# Shaping a nanobody against a YhcH/YjgK/YiaL family protein

The target was a YhcH/YjgK/YiaL family protein from the Bacteroidota/Chlorobiota group. Its binding site combined strands bearing leucine, proline and serine with loops that mixed acidic and hydrophobic side chains.

Target sequence: MTFLGGHDLTTLEAGRHDIDGDRLYAIVADDSARDDVNPLEAHRAYIDVQLAVTGSFPVLWRPLETCTMLRADYAADSDIILYDDMPSSLILLEPGTALVLHPNDAHAPQPPDVAVRKIVFKVSVKL

The binder was a nanobody (VHH), which began as: EVQLVESGGGLVQAGGSLRLSCVASGIDVRYSILAWYRQPPGNERDWVATIVGKYTRYADSVKGRFTVSRDNAKNTLYLQMNSLEPEDTATYYCWDEQNKIWGQGTLVTVSS

Residues are numbered sequentially along each chain, not by an antibody scheme. Every structure and binding outcome here was computed, with no measurement behind it.

In the starting model, the binder's CDR1 loop placed Tyr31 against target Leu92 and Asp113, and Ile33 against target Pro87, Ser89 and Leu90. Its CDR2 loop reached target Leu60 and the loops around Asp35 and Met86. Each variant was made from the working design, meaning the best so far, and compared with it.

## CDR1 and the charged residues of CDR2

Given proline in place of Ile33, the binder's predicted binding stayed about level. Proline kept the contacts with target Pro87 and Ser89 and exchanged Leu90 for Ser88. Elsewhere, binder Tyr31 moved from target Leu92 to Leu90, Tyr55 gained target Leu60 and Pro87, and Lys54 stopped packing against target Asp35. These gains and losses may have cancelled, and Ile33 was retained.

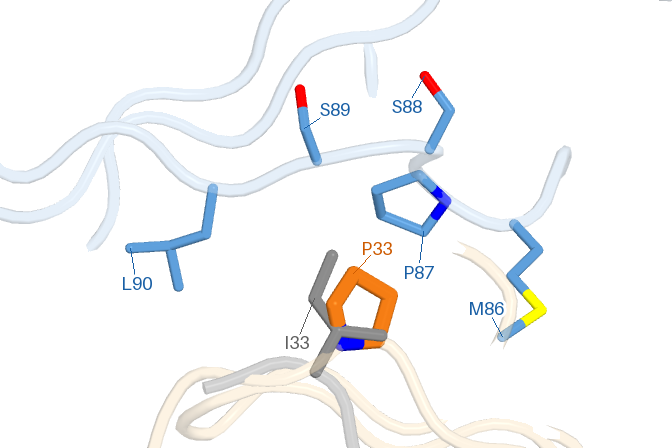
Proline in place of Ile33 near target Pro87, Ser88, Ser89 and Leu90, with the old side chain gray, the new one orange and target residues blue. Here and below, any dashes link polar atoms that lie close in one sampled model; the discussion ignores those that don't recur across predictions.

With tyrosine in place of Lys54, the binder was expected to bind the target worse. Lysine had formed a salt bridge with target Asp35 and a hydrogen bond to the backbone of Arg34, while resting against both. The variant could not be placed reliably, but losing a positive charge beside an aspartate was a plausible cause. Lys54 stayed.

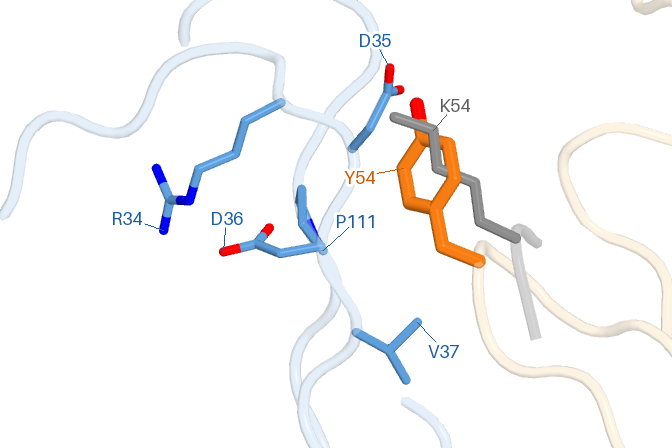
Tyrosine in place of Lys54, with target Arg34, Asp35 and Val37.

The binder was altered by tyrosine in place of Ile33, and its modelled grip remained much as it was. Tyrosine lay against target Pro87 and Ser89, giving up Leu90 but hydrogen bonding to the Pro87 backbone. Binder Val52 picked up target Leu90, while target Asp113 gained packing from binder Arg30 and a salt bridge from Lys54. The added contacts brought no clear advantage, so the replacement was set aside.

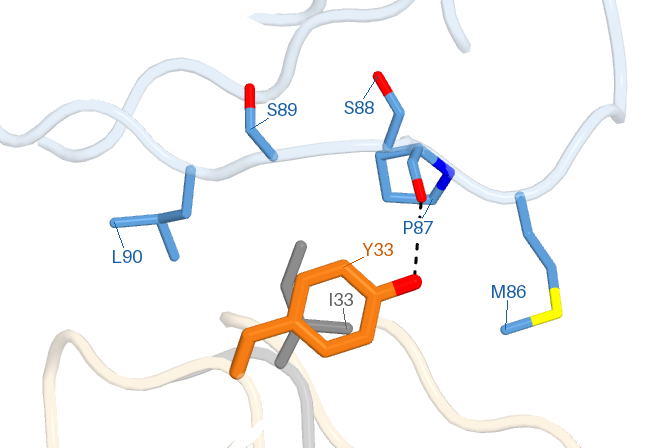
Tyrosine in place of Ile33, with target Pro87, Ser89 and Leu90.

Given glutamate in place of Arg57, predicted binding dropped. Arginine had donated a hydrogen bond to the backbone of target Asp84 and lain along Met86. Glutamate cannot donate that bond, and its charge may have been repelled by target Asp84 and Asp85, although no dependable pose emerged to show this. Arg57 was kept.

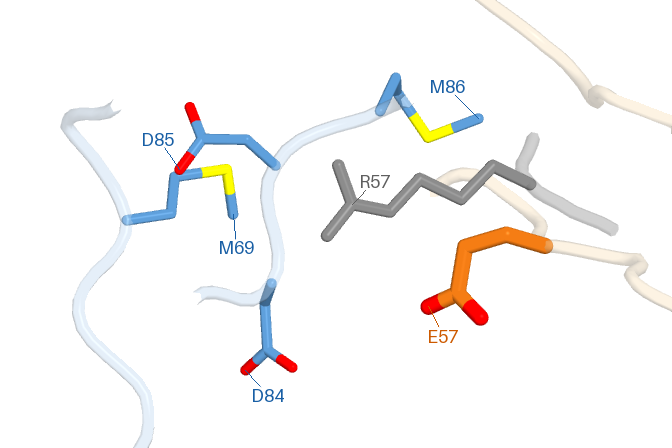
Glutamate in place of Arg57, with target Asp84, Asp85 and Met86.

With arginine in place of Tyr31, the binder was predicted to bind less well. Tyrosine had served two kinds of surface, covering target Leu92 and hydrogen bonding to Asp113. Arginine could in principle pair with that aspartate, but perhaps made a poor partner for the nearby leucines. Its position remained uncertain, and Tyr31 stayed.

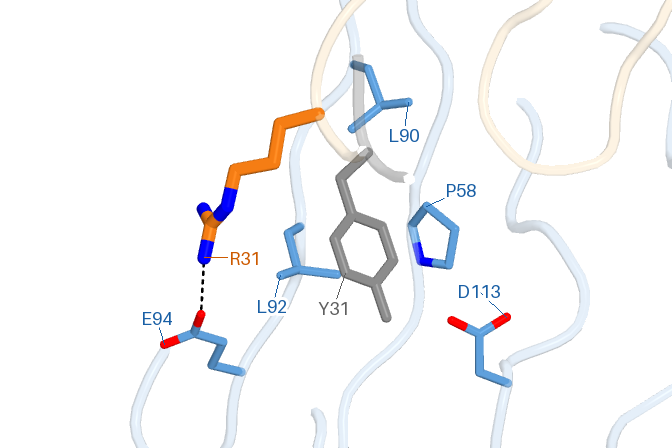
Arginine in place of Tyr31, with target Leu90, Leu92 and Asp113.

The binder received asparagine in place of Arg30, which left its computed grip about the same. Arginine had only grazed target Asp113, whereas asparagine hydrogen bonded to it, and binder Ile33 gained target Ser88. A hydrogen bond at an interface's edge competes with water, which may explain the lack of benefit. The replacement was not adopted.

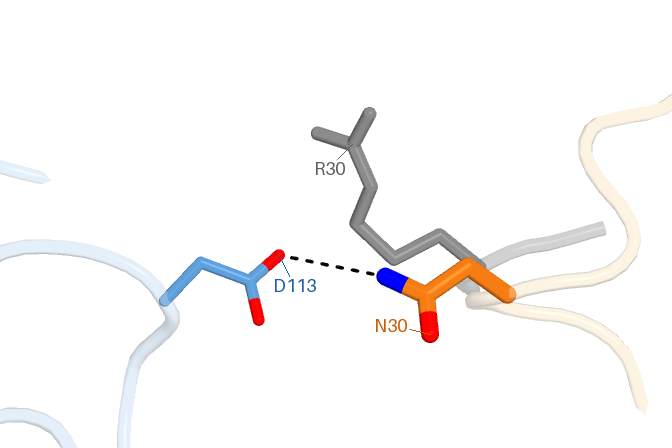
Asparagine in place of Arg30, with target Asp113.

## CDR2 and the surface around target Met86 and Leu60

Given leucine in place of Thr50, modelled binding fell. The small threonine had sat against target Met86. Leucine might seem a natural partner for methionine, but its bulk or the loss of the hydroxyl may have disturbed the fit. The variant had no trustworthy pose to settle the matter, and Thr50 remained.

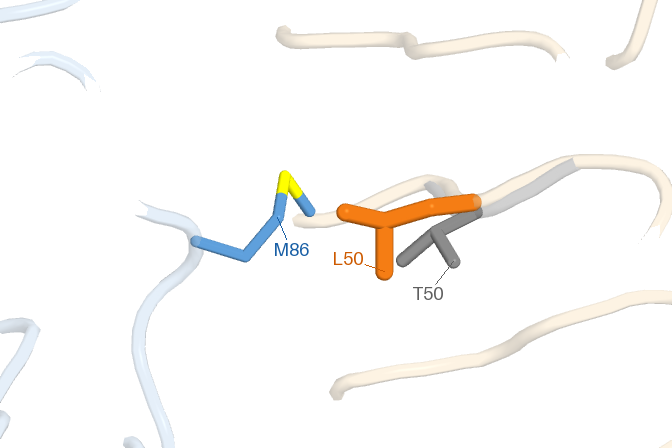
Leucine in place of Thr50 near target Met86, with the variant laid onto the earlier design's pose.

With tryptophan in place of Val52, the binder was expected to bind the target better. Valine had touched target Leu60 and Pro87, and tryptophan kept both while extending to Met86. Its broad ring probably covered this hydrophobic patch more fully. Binder Tyr31 also gained target Leu90, and both Ile33 and the CDR3 residue Glu97 gained target Ser88. Trp52 entered the working design.

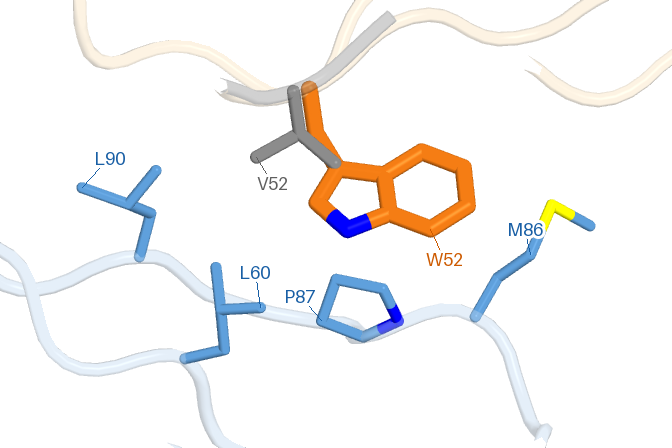
Tryptophan in place of Val52, with target Leu60, Met86 and Pro87.

The binder was altered by lysine in place of Arg57, and its predicted grip loosened. Lysine preserved the positive charge and the contact with target Met86, but lost the hydrogen bond to the Asp84 backbone. This suggested that the reach and geometry of arginine's guanidinium group mattered beyond charge alone. Arg57 stayed.

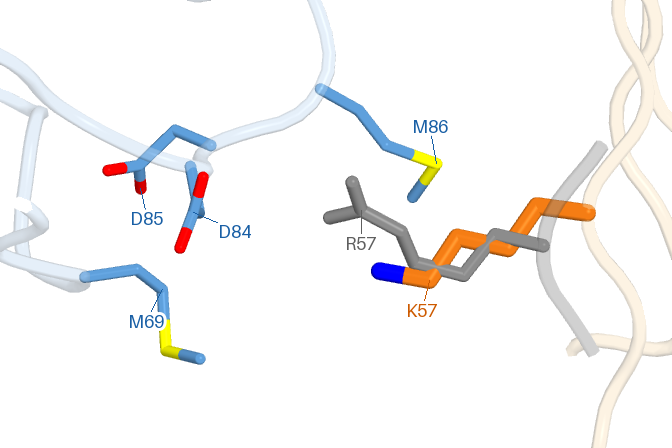
Lysine in place of Arg57, with target Asp84, Asp85 and Met86.

Given serine in place of Tyr55, predicted binding rose sharply. In the working design, tyrosine had leaned on target Val37 and hydrogen bonded to the backbone of Asn38, whereas serine scarcely reached Val37. The contacts did not explain the gain, though removing a bulky ring might have let CDR2 settle more comfortably. Ser55 was carried forward with Trp52.

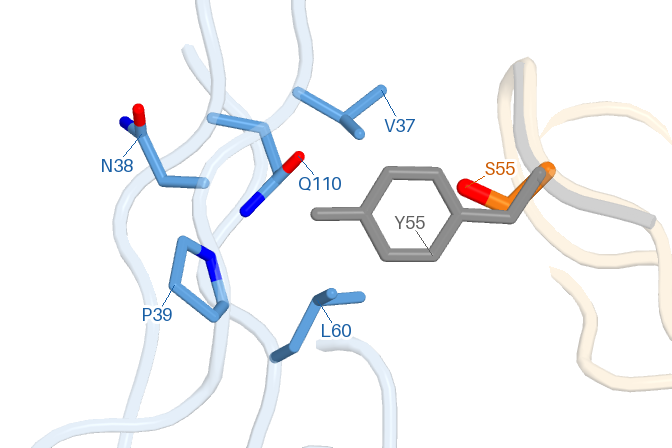
Serine in place of Tyr55, with target Val37, Asn38 and Pro39.

With leucine in place of Gly53, the binder was predicted to bind more tightly. Glycine had made no lasting contact, while leucine reached target Pro58, Leu90 and Gln110, apparently filling unused space over a largely nonpolar surface. Binder Tyr31 also recovered the hydrogen bond to target Asp113 seen in the starting model. Leu53 joined the working design.

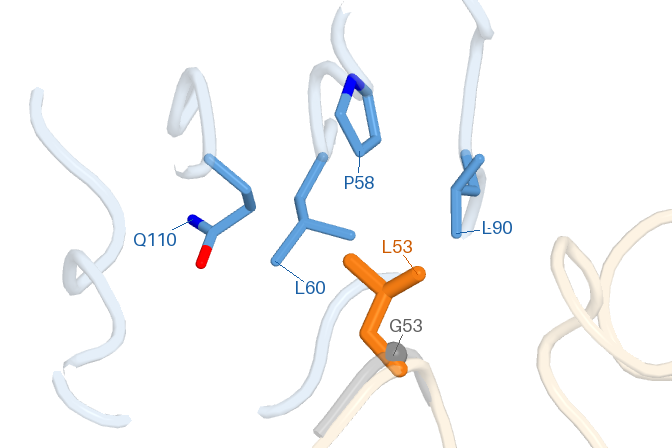
Leucine in place of Gly53, with target Pro58, Leu90 and Gln110.

The binder received methionine in place of Arg57, which weakened its computed grip. Methionine retained target Met86 and added Met69, but the hydrogen bond to the Asp84 backbone disappeared. The extra hydrophobic contact seemingly did not repay that loss, and arginine was retained.

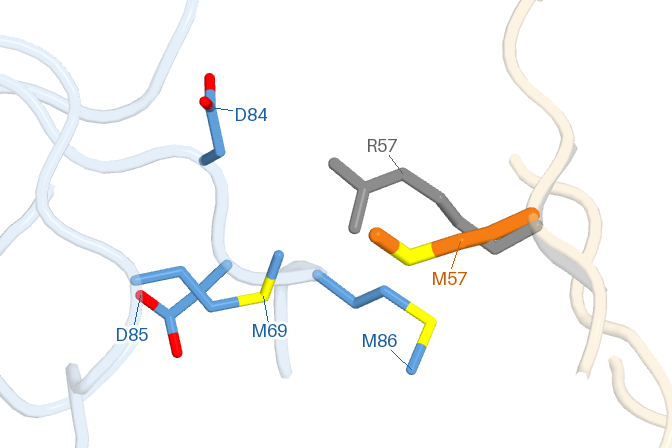
Methionine in place of Arg57, with target Met69, Asp84 and Met86.

Given leucine in place of Arg57, modelled binding dropped. Leucine touched target Met86 but offered no side-chain donor to the Asp84 backbone. Together with lysine and methionine, it pointed to that hydrogen bond as the likely reason arginine was preferred. The working design was unchanged.

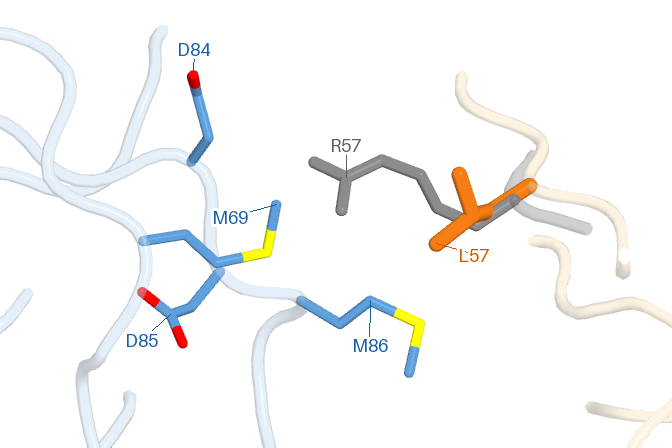
Leucine in place of Arg57, with target Met69, Asp84 and Met86.

## CDR1 along the target's Leu90 strand

With glycine in place of Ser32, the binder was expected to bind about as before. Serine had only brushed target Leu90, and glycine made no consistent contact, so there was probably little to lose. Ser32 stayed.

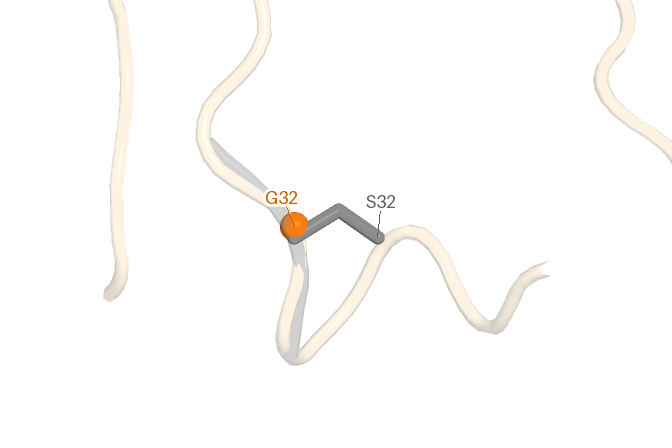
Glycine in place of Ser32, with no target residue near enough to be drawn.

The binder was altered by threonine in place of Ile33, and its predicted grip loosened greatly. Isoleucine had spanned target Pro87, Ser88, Ser89 and Leu90, but threonine met only Met86. Binder Tyr31 also lost its hydrogen bond to target Asp113, and Lys54 its packing against target Asp35. Such widespread changes suggested that the smaller, more polar side chain let the binder shift. Ile33 was kept.

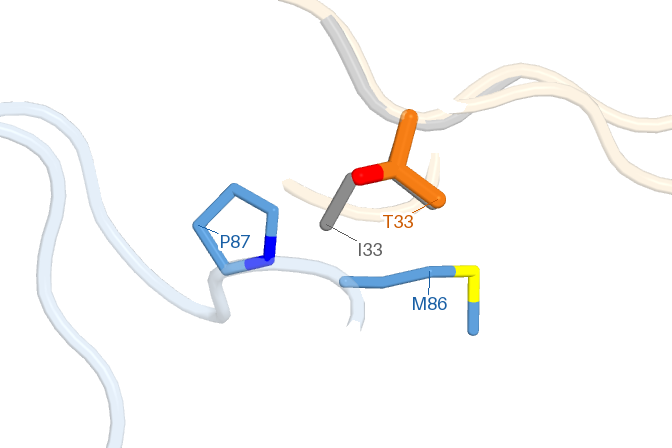
Threonine in place of Ile33 near target Met86 and Pro87, with the old binder laid onto the new pose.

Given leucine in place of Tyr31, computed binding stayed roughly level. Leucine held on to target Leu90 but gave up Leu92 and the hydrogen bond to Asp113. Since arginine had fared worse here, nonpolar contact with the strand may have mattered more than a polar partner for the aspartate. Tyr31 remained.

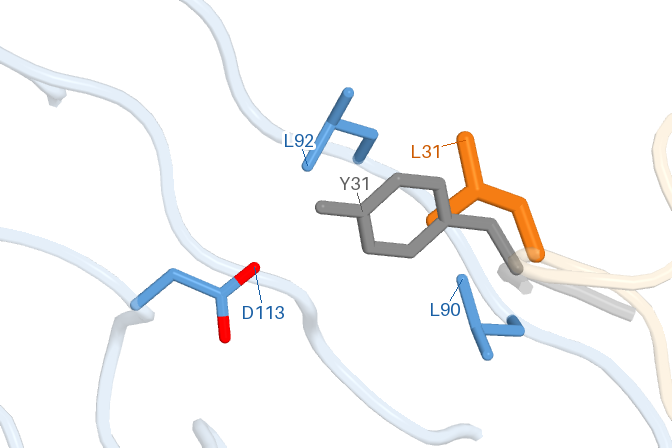
Leucine in place of Tyr31, with target Leu90, Leu92 and Asp113.

## CDR2 against target Pro58 and Met86

With phenylalanine in place of Leu53, the binder was predicted to bind about equally well. The ring kept target Pro58 and Gln110 and traded Leu90 for Asp113. Binder Gln98 picked up target Leu90, and Lys54 gained a salt bridge to target Asp113. The space appeared to accept either hydrophobic shape, and Leu53 stayed.

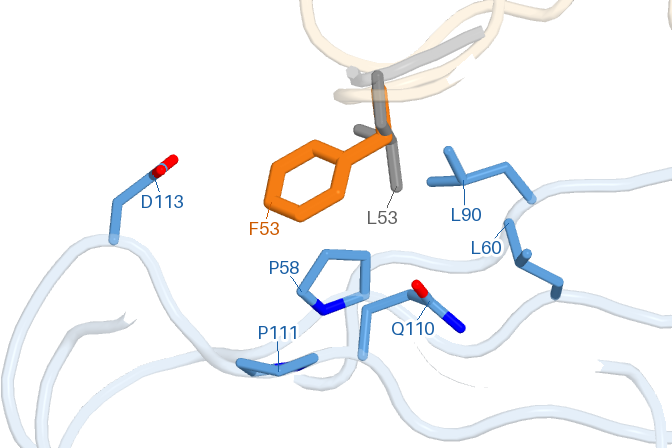
Phenylalanine in place of Leu53, with target Pro58, Leu90, Gln110 and Asp113.

The binder received isoleucine in place of Thr50, and its modelled grip weakened. Both residues lay against target Met86, so the contacts left the difference unexplained. Isoleucine preserves threonine's branching but, like leucine, is larger and lacks a hydroxyl, and either feature could have been responsible. Thr50 was retained.

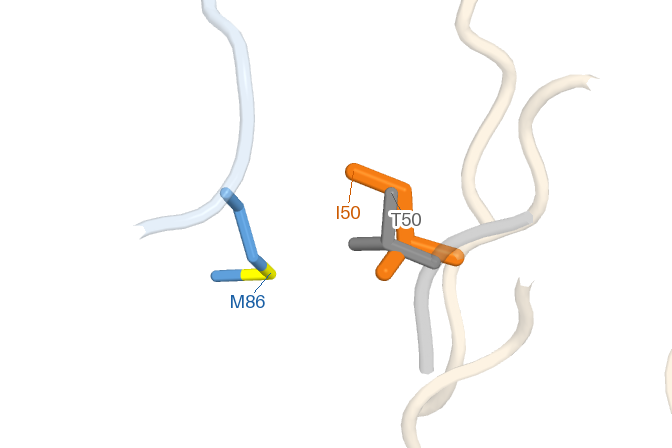
Isoleucine in place of Thr50, with target Met86.

## The whole interface

The best design carried tryptophan in place of Val52, leucine in place of Gly53 and serine in place of Tyr55. It was predicted to bind far better than the starting nanobody.

Final sequence: EVQLVESGGGLVQAGGSLRLSCVASGIDVRYSILAWYRQPPGNERDWVATIWLKSTRYADSVKGRFTVSRDNAKNTLYLQMNSLEPEDTATYYCWDEQNKIWGQGTLVTVSS

Its confidently modelled interface extended beyond CDR1 and CDR2. The binder's framework residue Trp47 met target Met86. In CDR3, Glu97 touched target Ser88, while Gln98 rested on target Ser89 and hydrogen bonded to the Leu90 backbone.

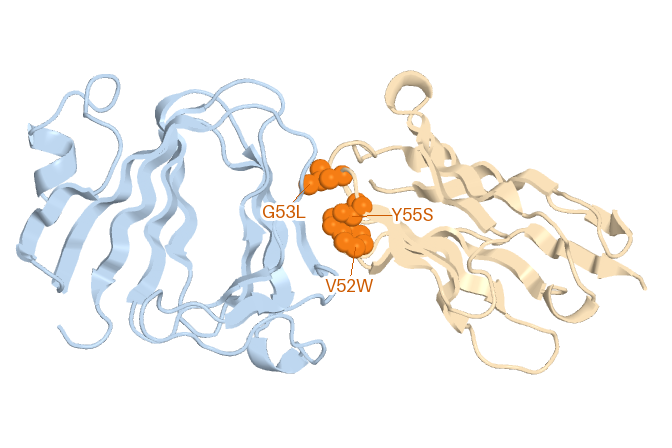
The whole final complex, with the target pale blue, the binder pale orange and the side chains that differ from the start as orange spheres.

The predictions favored a binder with a hydrophobic center in CDR2: tryptophan at position 52 over target Leu60, Met86 and Pro87, and leucine or phenylalanine at 53 against target Pro58 and Gln110. Beside these, they preferred small polar residues, with serine well ahead of tyrosine at 55 and threonine ahead of leucine or isoleucine at 50. On the flanks, they favored binder Lys54 paired with target Asp35, and binder Arg57 bonded to the backbone of target Asp84.

In CDR1, the predictions favored side chains with nonpolar surface to lay along the target strand: tyrosine or leucine at 31, and isoleucine at 33, where proline and tyrosine were also tolerated in the starting design. Positions 30 and 32 were indifferent to the replacements tried. The changes predicted to be worth avoiding were exchanging Arg57, even for lysine, trading the charge of Lys54 for tyrosine, adding hydrophobic bulk at 50, putting arginine at 31 and, above all, putting threonine at 33.